# A nanobody against an AHH domain-containing protein

A histidine set among arginines marks the site on this AHH domain-containing protein where a nanobody is modelled to bind. Every structure here is computed, and every binding outcome is inferred from those structures rather than measured.

Target sequence: SAIIFHDCIIQCCLSYAPFSMTLRLLLSWARVRIDDPHNGCWLPRDWEDRLQMPNHLRNAVPHRRIHHRQYYLWLNARIQPALIRTPDQLVNVLRLIRVALQSGAVPPNVMPRTGR

Starting nanobody: QVQLQESGGGLVQPGGSLTLSCAASGYDFSDYWSGWFRQAPGKENEGVAAIRWDGSKTTYADSVKGRFTISRDNAKDTVYLRMNSLKPEDTAIYYCASDEYDDGFFDDWEYWGQGTQVTVSS

This is the structural model for those sequences.
């Protein structure tokens, strides 16, 4: 089975609905498709799979159970449409979120609990 | 202290209706999926219905689709299961459960109630 999973940072089907609707309009405005690599993030499948990852993913947020309420609140706080004036600014915000997820530099309540 | 308390179970005739309630306390209910599981005598525990923290996404076991409706009231920290068209096969102990991470269904959920008996006698 796969040990690495692709996640779309701005999602249409699995995210908190009010958050998802506003941010999808932002993607459309910036001409960034939902499946654009700039909106993507590769993460280890689960906690144990991090040991088999390249160095830059060894501390990553595991994909399993990442889509909980605190994660969506954290994303909503990071992607502020009023502060994004150009498509390049959107791409950069998405990049910073990807770096945070892939390095594990997220608040403790965003990180899934171990052992589940 | 986390507590999930089910109520509303009882004896009902086939074709009847019953509504279960589960009152939650001791955690941030509106951050959690809520759900109902059931265990019939001699059977494995099975998921029945689940509802996301905001109420906008629900999942049902195939055996109850169209007959059962899960809902929640975050102002009252309560989740409900409205059961219509009850069958003898629905006889079980029904458990309320909560989990932060489940995207719709039924496994090693974090918090569990004590259960309430539902009996559908033919």
């Amino acid at each position: 089975s796969a040990i690495i999973f692709h996640d779309c940072i701005i999602q249409c089907c699995l995210s908190y609905a009010p958050f998802s609707m506003t941010l999808r309009l932002l993607l459309s405005w910036a001409r960034v498709r939902i499946d654009d690599p700039h909106n993507g993030c590769w993460l280890p499948r689960d906690w144990e799979d991090r040991l088999q990852m390249p160095n830059h993913l060894r501390n990553a947020v595991p994909h399993r159970r990442i889509h909980h309420r605190q994660y969506y609140l954290w994303l909503n706080a990071r992607i502020q449409p009023a502060l994004i004036r150009t498509p390049d600014q959107l791409v950069n915000v998405l990049r910073l979120i990807r770096v945070a997820l892939q390095s594990g530099a997220v608040p403790p309540n965003v990180m899934p609990r171990t052992g589940r | 202290q986390v507590q999930l308390q089910e109520s509303g179970g009882g004896l009902v005739q086939p074709g009847g209706s019953l509504t279960l309630s589960c009152a939650a306390s001791g955690y941030d209910f509106s951050d959690y999926w809520s759900g109902w599981f059931r265990q019939a005598p001699g059977k494995e525990n099975e998921g029945v219905a689940a509802i996301r923290w905001d109420g906008s996404k629900t999942t049902y076991a195939d055996s109850v689709k169209g007959r059962f409706t899960i809902s929640r009231d975050n102002a009252k920290d309560t989740v409900y299961l409205r059961m219509n068209s009850l069958k003898p096969e629905d006889t079980a102990i029904y458990y309320c459960a909560s989990d932060e991470y489940d995207d719709g269904f039924f496994d090693d959920w974090e918090y569990w109630g004590q259960g309430t008996q539902v009996t559908v006698s033919s």

Numbering runs sequentially along each chain, not by an antibody scheme, and residues are the binder's unless assigned to the target.

At the start, W53 in CDR2 rests against target H68, R69 and Y72, while D31 in CDR1 forms a salt bridge with target R69. CDR3 brings acidic side chains to target R65, R113 and R116. Each variant is built from, and compared with, the best design so far, called the incumbent.

## CDR3 and the target's arginines

R52->Q + E100->D + Y101->L probably leaves the modelled binder holding the target more tightly, and becomes the incumbent. The shorter D100 gives up a hydrogen bond to target H68 but pairs with target R65 as well as R113. L101 keeps only target R65 from tyrosine's broad footprint, and Q52 removes a positive charge from CDR2. The pose shifts, bringing W53 against target Y16 and Y32 into a hydrogen bond with target R113. Better charge matching is plausible, though no swap is isolated.

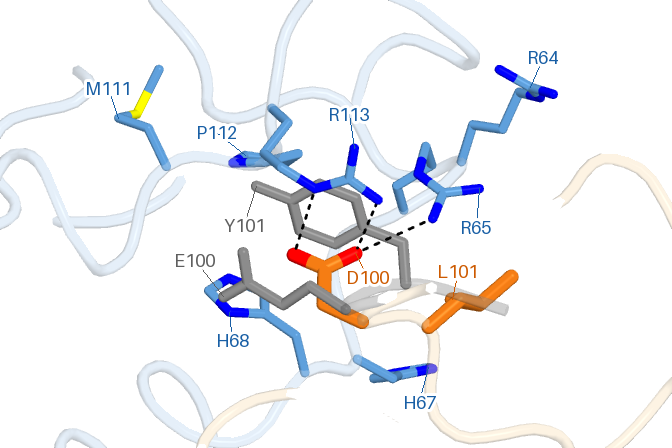
Y101->L and E100->D beside target R65, H68 and R113, with old side chains gray, new ones orange and target residues blue. In every panel, a dashed line is a polar contact in that particular model; only those that persist from model to model count as bonds in the text.

The D100->N + W109->G + Y111->G mutant is expected to bind far less avidly than the incumbent. No reliable pose emerges. Asparagine lacks the charge that pairs with target R65 and R113, while the glycines remove aromatic rings that may support the base of CDR3.

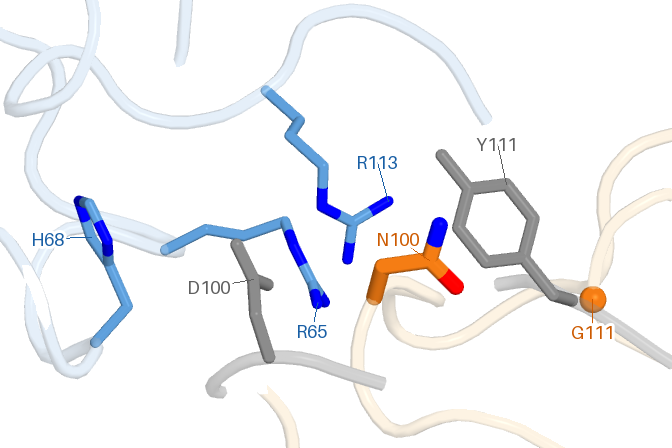
D100->N and Y111->G laid onto the earlier pose, with target R65, H68 and R113.

## CDR1 and CDR2 alongside CDR3

On this prediction, S30->D + S56->G would make binding stronger, and both swaps are carried forward. Position 30 in CDR1 only grazes target R69 before and after, and position 56 in CDR2 has no stable partner. The contacts do not explain the gain, although added negative charge may suit this basic site.

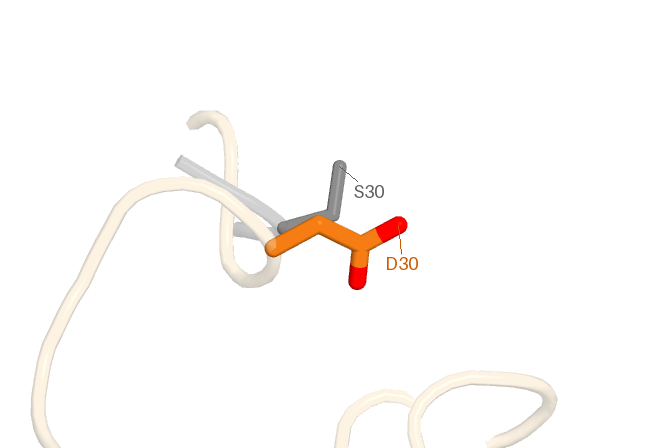
S30->D, with no target residue near enough to draw.

G56->S + L101->Y seems to diminish predicted affinity sharply. Tyrosine adds target H67 to leucine's contact with target R65, but D102 loses its backbone hydrogen bond to that histidine, D100 comes off target H68, and D54 loses a hydrogen bond to target Y16. The larger side chain may displace its neighbours, though serine could contribute.

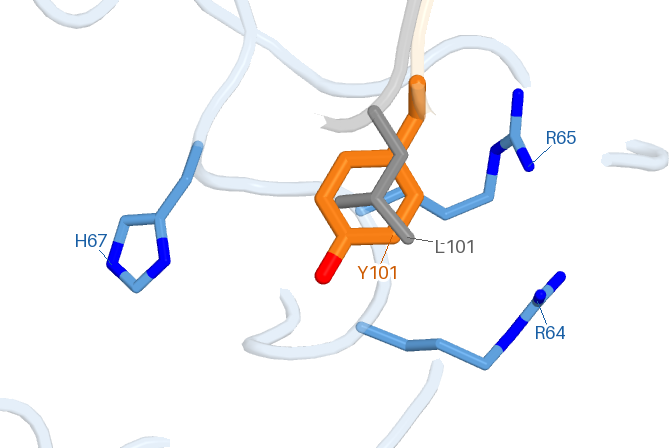
L101->Y beside target R64, R65 and H67.

The Q52->R + L101->Y variant shows greatly reduced binding in the model. R52 exchanges glutamine's packing against target Y16 for a hydrogen bond to the backbone of target S15, and tyrosine again reaches target H67. The binder shifts, separating D54 from target Y16 and loosening D31 from target Q70.

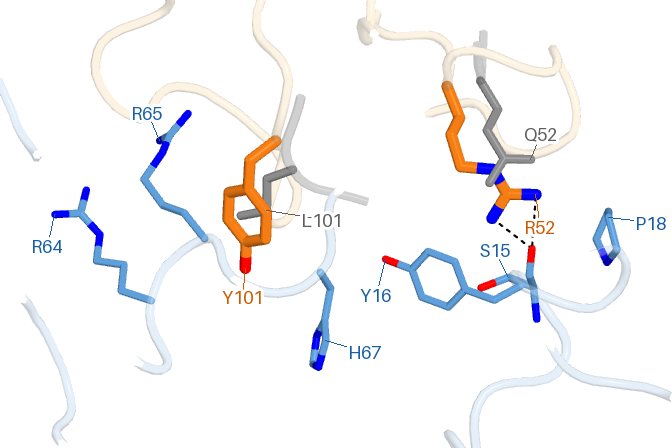
L101->Y and Q52->R with target S15, Y16, R65 and H67.

Probably, W53->D + D100->S leaves the modelled binder attached much less tightly. Its placement becomes uncertain. Aspartate cannot reproduce tryptophan's broad contact with target Y16, H68, R69 and Y72, and serine cannot form D100's salt bridges. Either loss might suffice.

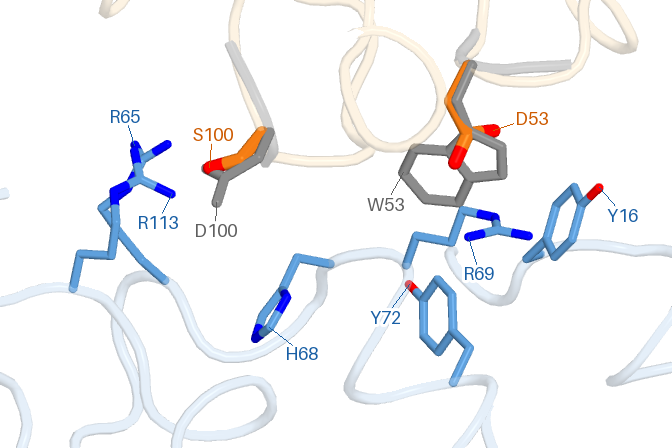
D100->S and W53->D superimposed on the earlier pose, with target Y16, R65, H68, Y72 and R113.

The D30->S + Q52->R + L101->Y mutant is predicted to bind far less avidly than the incumbent. Position 30 stays marginal, while R52 and Y101 again meet target S15 and H67, respectively. Salt bridges appear at target R64 and R113, but apparently cannot offset the other changes, including lost hydrogen bonds from Y32 to target R113 and from D54 to target Y16.

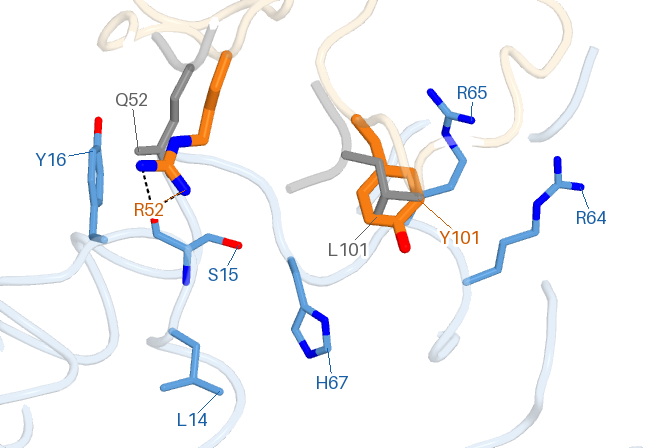
L101->Y and Q52->R near target L14, S15, Y16, R65 and H67.

By this computation, D30->G + D31->G would make binding much weaker. The model settles on no pose. D30 merely brushes target R69, whereas D31 pairs with it and hydrogen-bonds to target Q70. Losing D31 is therefore the likelier cause, though adjacent glycines could also loosen CDR1.

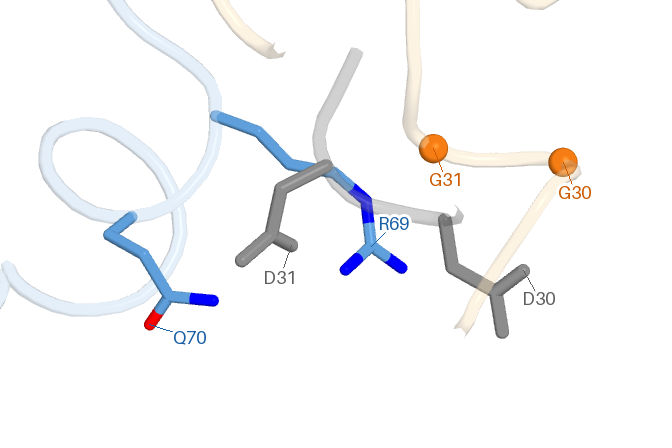
D31->G and D30->G beside target R69 and Q70.

## Along CDR3 and around the tryptophan

F105->G + D107->G seems to enhance predicted affinity, giving a new incumbent. Neither CDR3 position holds a lasting target contact before or after. Elsewhere, D102 settles against target H67, while Q52 and D54 release target Y16. Glycines may let CDR3 adopt a better shape, but any such benefit is indirect.

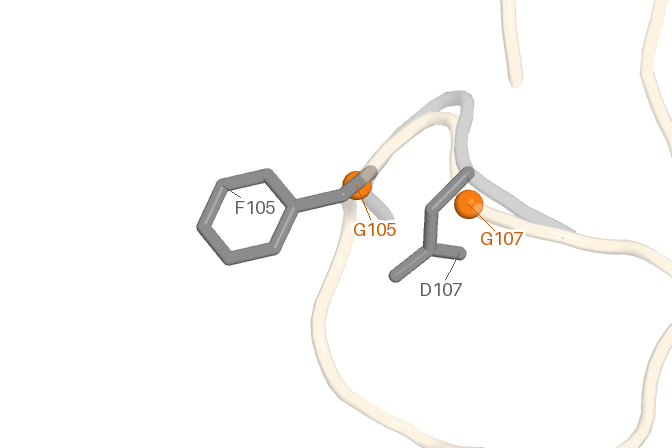
F105->G and D107->G, with no target residue within drawing range.

The Q52->R + W53->K + E110->T variant shows severely reduced computed binding. No dependable complex forms. In the incumbent, Q52 now hydrogen-bonds to the backbone of target S15, and E110 pairs with target R113 and R116. The swaps remove that acid and the tryptophan ring while adding positive charges, which the target's arginines probably repel.

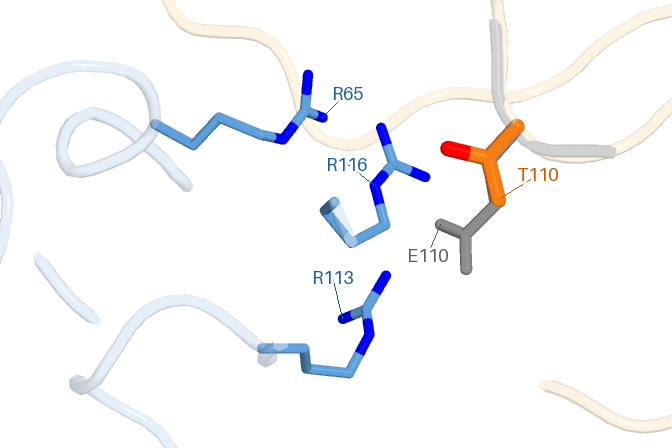
E110->T laid onto the earlier pose, with target R65, R113 and R116.

W53->R + E110->T probably leaves the modelled binder with a far looser hold. The pose is again unresolved, even with Q52 retained. Arginine is likely a poor substitute for an aromatic ring beside target R69, but its effect cannot be separated from losing E110's salt bridges.

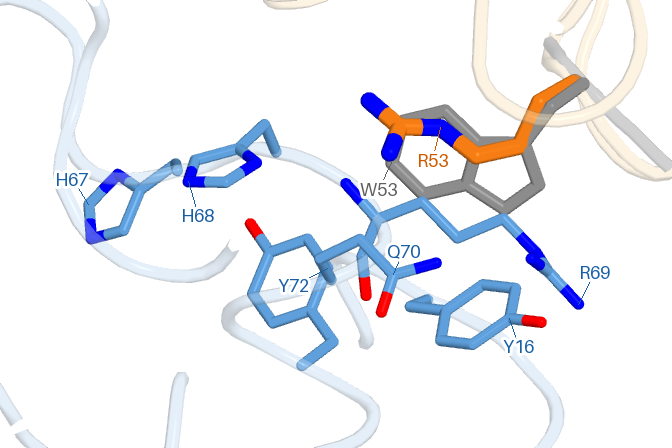
W53->R superimposed on the earlier pose, among target Y16, H68, R69 and Y72.

The Q52->R + D102->G mutant is expected to bind much less avidly than the incumbent. It cannot be placed with confidence. D102 lies against target H67 and Y72, hydrogen-bonding to the histidine's backbone and to the tyrosine. Glycine deletes its side chain and may unsettle the backbone pairing, while R52 restores positive charge near target S15.

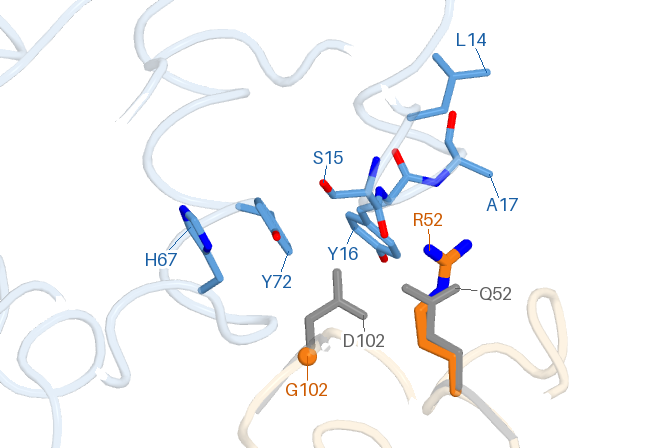
D102->G and Q52->R laid onto the earlier pose, with target S15, Y16, H67 and Y72.

On this prediction, D100->Y + D102->Q would weaken binding greatly. No convincing pose results. Bulky, neutral tyrosine cannot replace the salt bridges to target R65 and R113, and glutamine may be too long for aspartate's place beside target H67 and Y72.

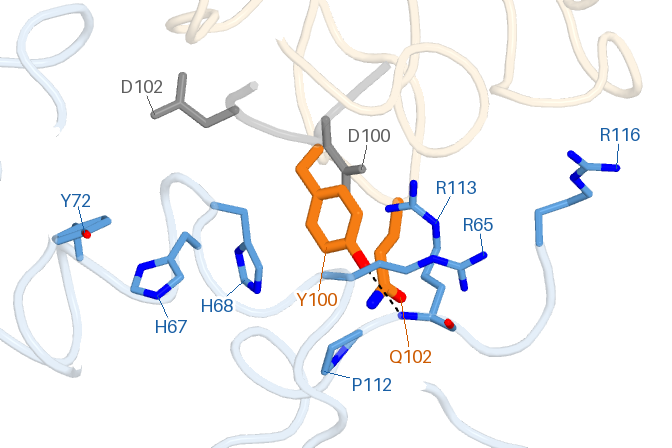
D100->Y and D102->Q with target R65, H67, H68, Y72 and R113.

D100->T + L101->K seems to diminish computed affinity steeply. Threonine touches target R65, H67 and H68 but forms no salt bridges. Lysine abandons leucine's contact with target R65, perhaps through repulsion, and only skims target H67. In the shifted pose, D99 loses its salt bridge to target R116 and D102 its backbone bond to target H67.

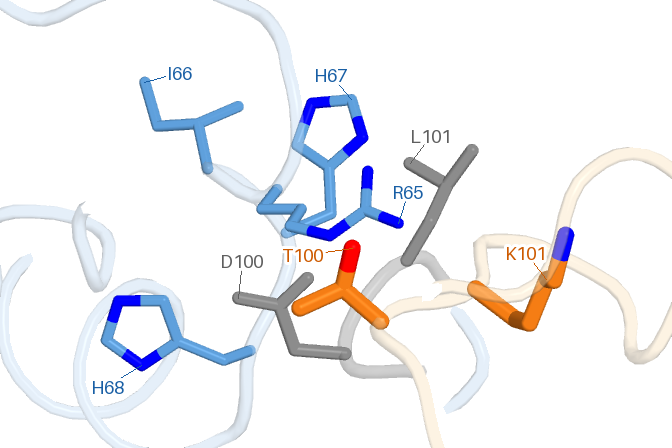
D100->T and L101->K with target R65, H67 and H68, the old binder laid onto the new pose.

## The rim of the interface

The D30->S + Q52->R variant shows much poorer predicted binding. Position 30 remains peripheral, but arginine loses glutamine's hydrogen bond to the backbone of target S15, and W53 comes off target H68. Because L101 is retained, these reversions appear costly even without tyrosine there, possibly because both make the binder more positive.

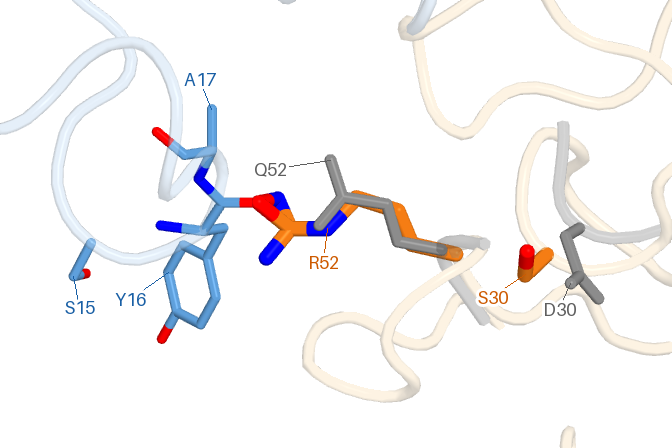
Q52->R and D30->S, with target S15, Y16 and A17.

Probably, D30->Y + K57->Y leaves the modelled binder attached about as tightly, and the incumbent stands. Y30 rests on target R69, which aspartate only grazes. In CDR2, Y57 trades lysine's hydrogen bond to the backbone of target L14 for packing there, keeping contact with target S15. These positions may be tolerant, or the effects may cancel.

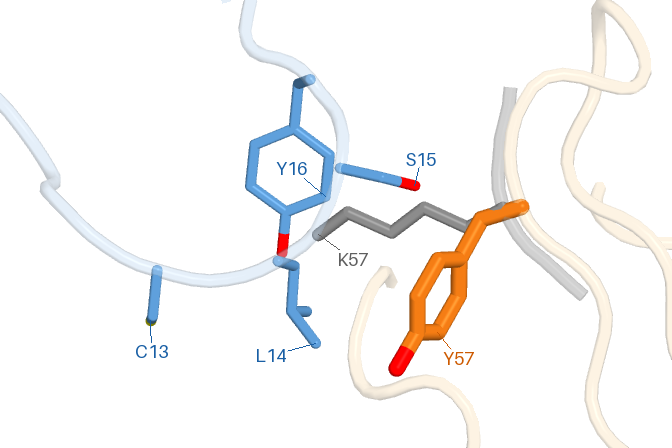
K57->Y beside target L14, S15 and Y16.

## The interface as a whole

The best design carries S30->D + R52->Q + S56->G + E100->D + Y101->L + F105->G + D107->G. It is predicted to bind far better than the start, with moderate confidence in its interface.

Final nanobody: QVQLQESGGGLVQPGGSLTLSCAASGYDFDDYWSGWFRQAPGKENEGVAAIQWDGGKTTYADSVKGRFTISRDNAKDTVYLRMNSLKPEDTAIYYCASDDLDDGGFGDWEYWGQGTQVTVSS

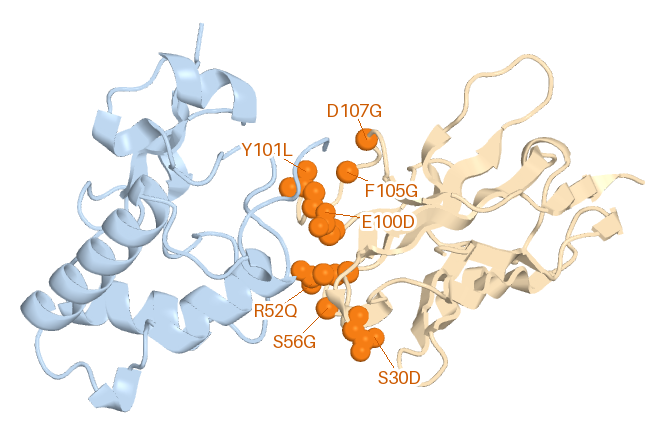
The final complex, with the target pale blue, the binder pale orange and side chains that differ from the start as orange spheres.

The predictions favor acids facing the target's arginines: D31 for target R69, D99 for target R65 and R116, D100 for target R65 and R113, and E110 for target R113 and R116. They also favor tryptophan at 53 against target Y16, H68, R69 and Y72, aspartate at 102 beside target H67 and Y72, neutral glutamine at 52 and leucine at 101. Glycines are accommodated away from the target at 56, 105 and 107. Although every variant combines swaps, the predictions consistently disfavor stripping the contacting acids, replacing W53, restoring tyrosine at 101, or placing positive charge at 52, 53 or 101.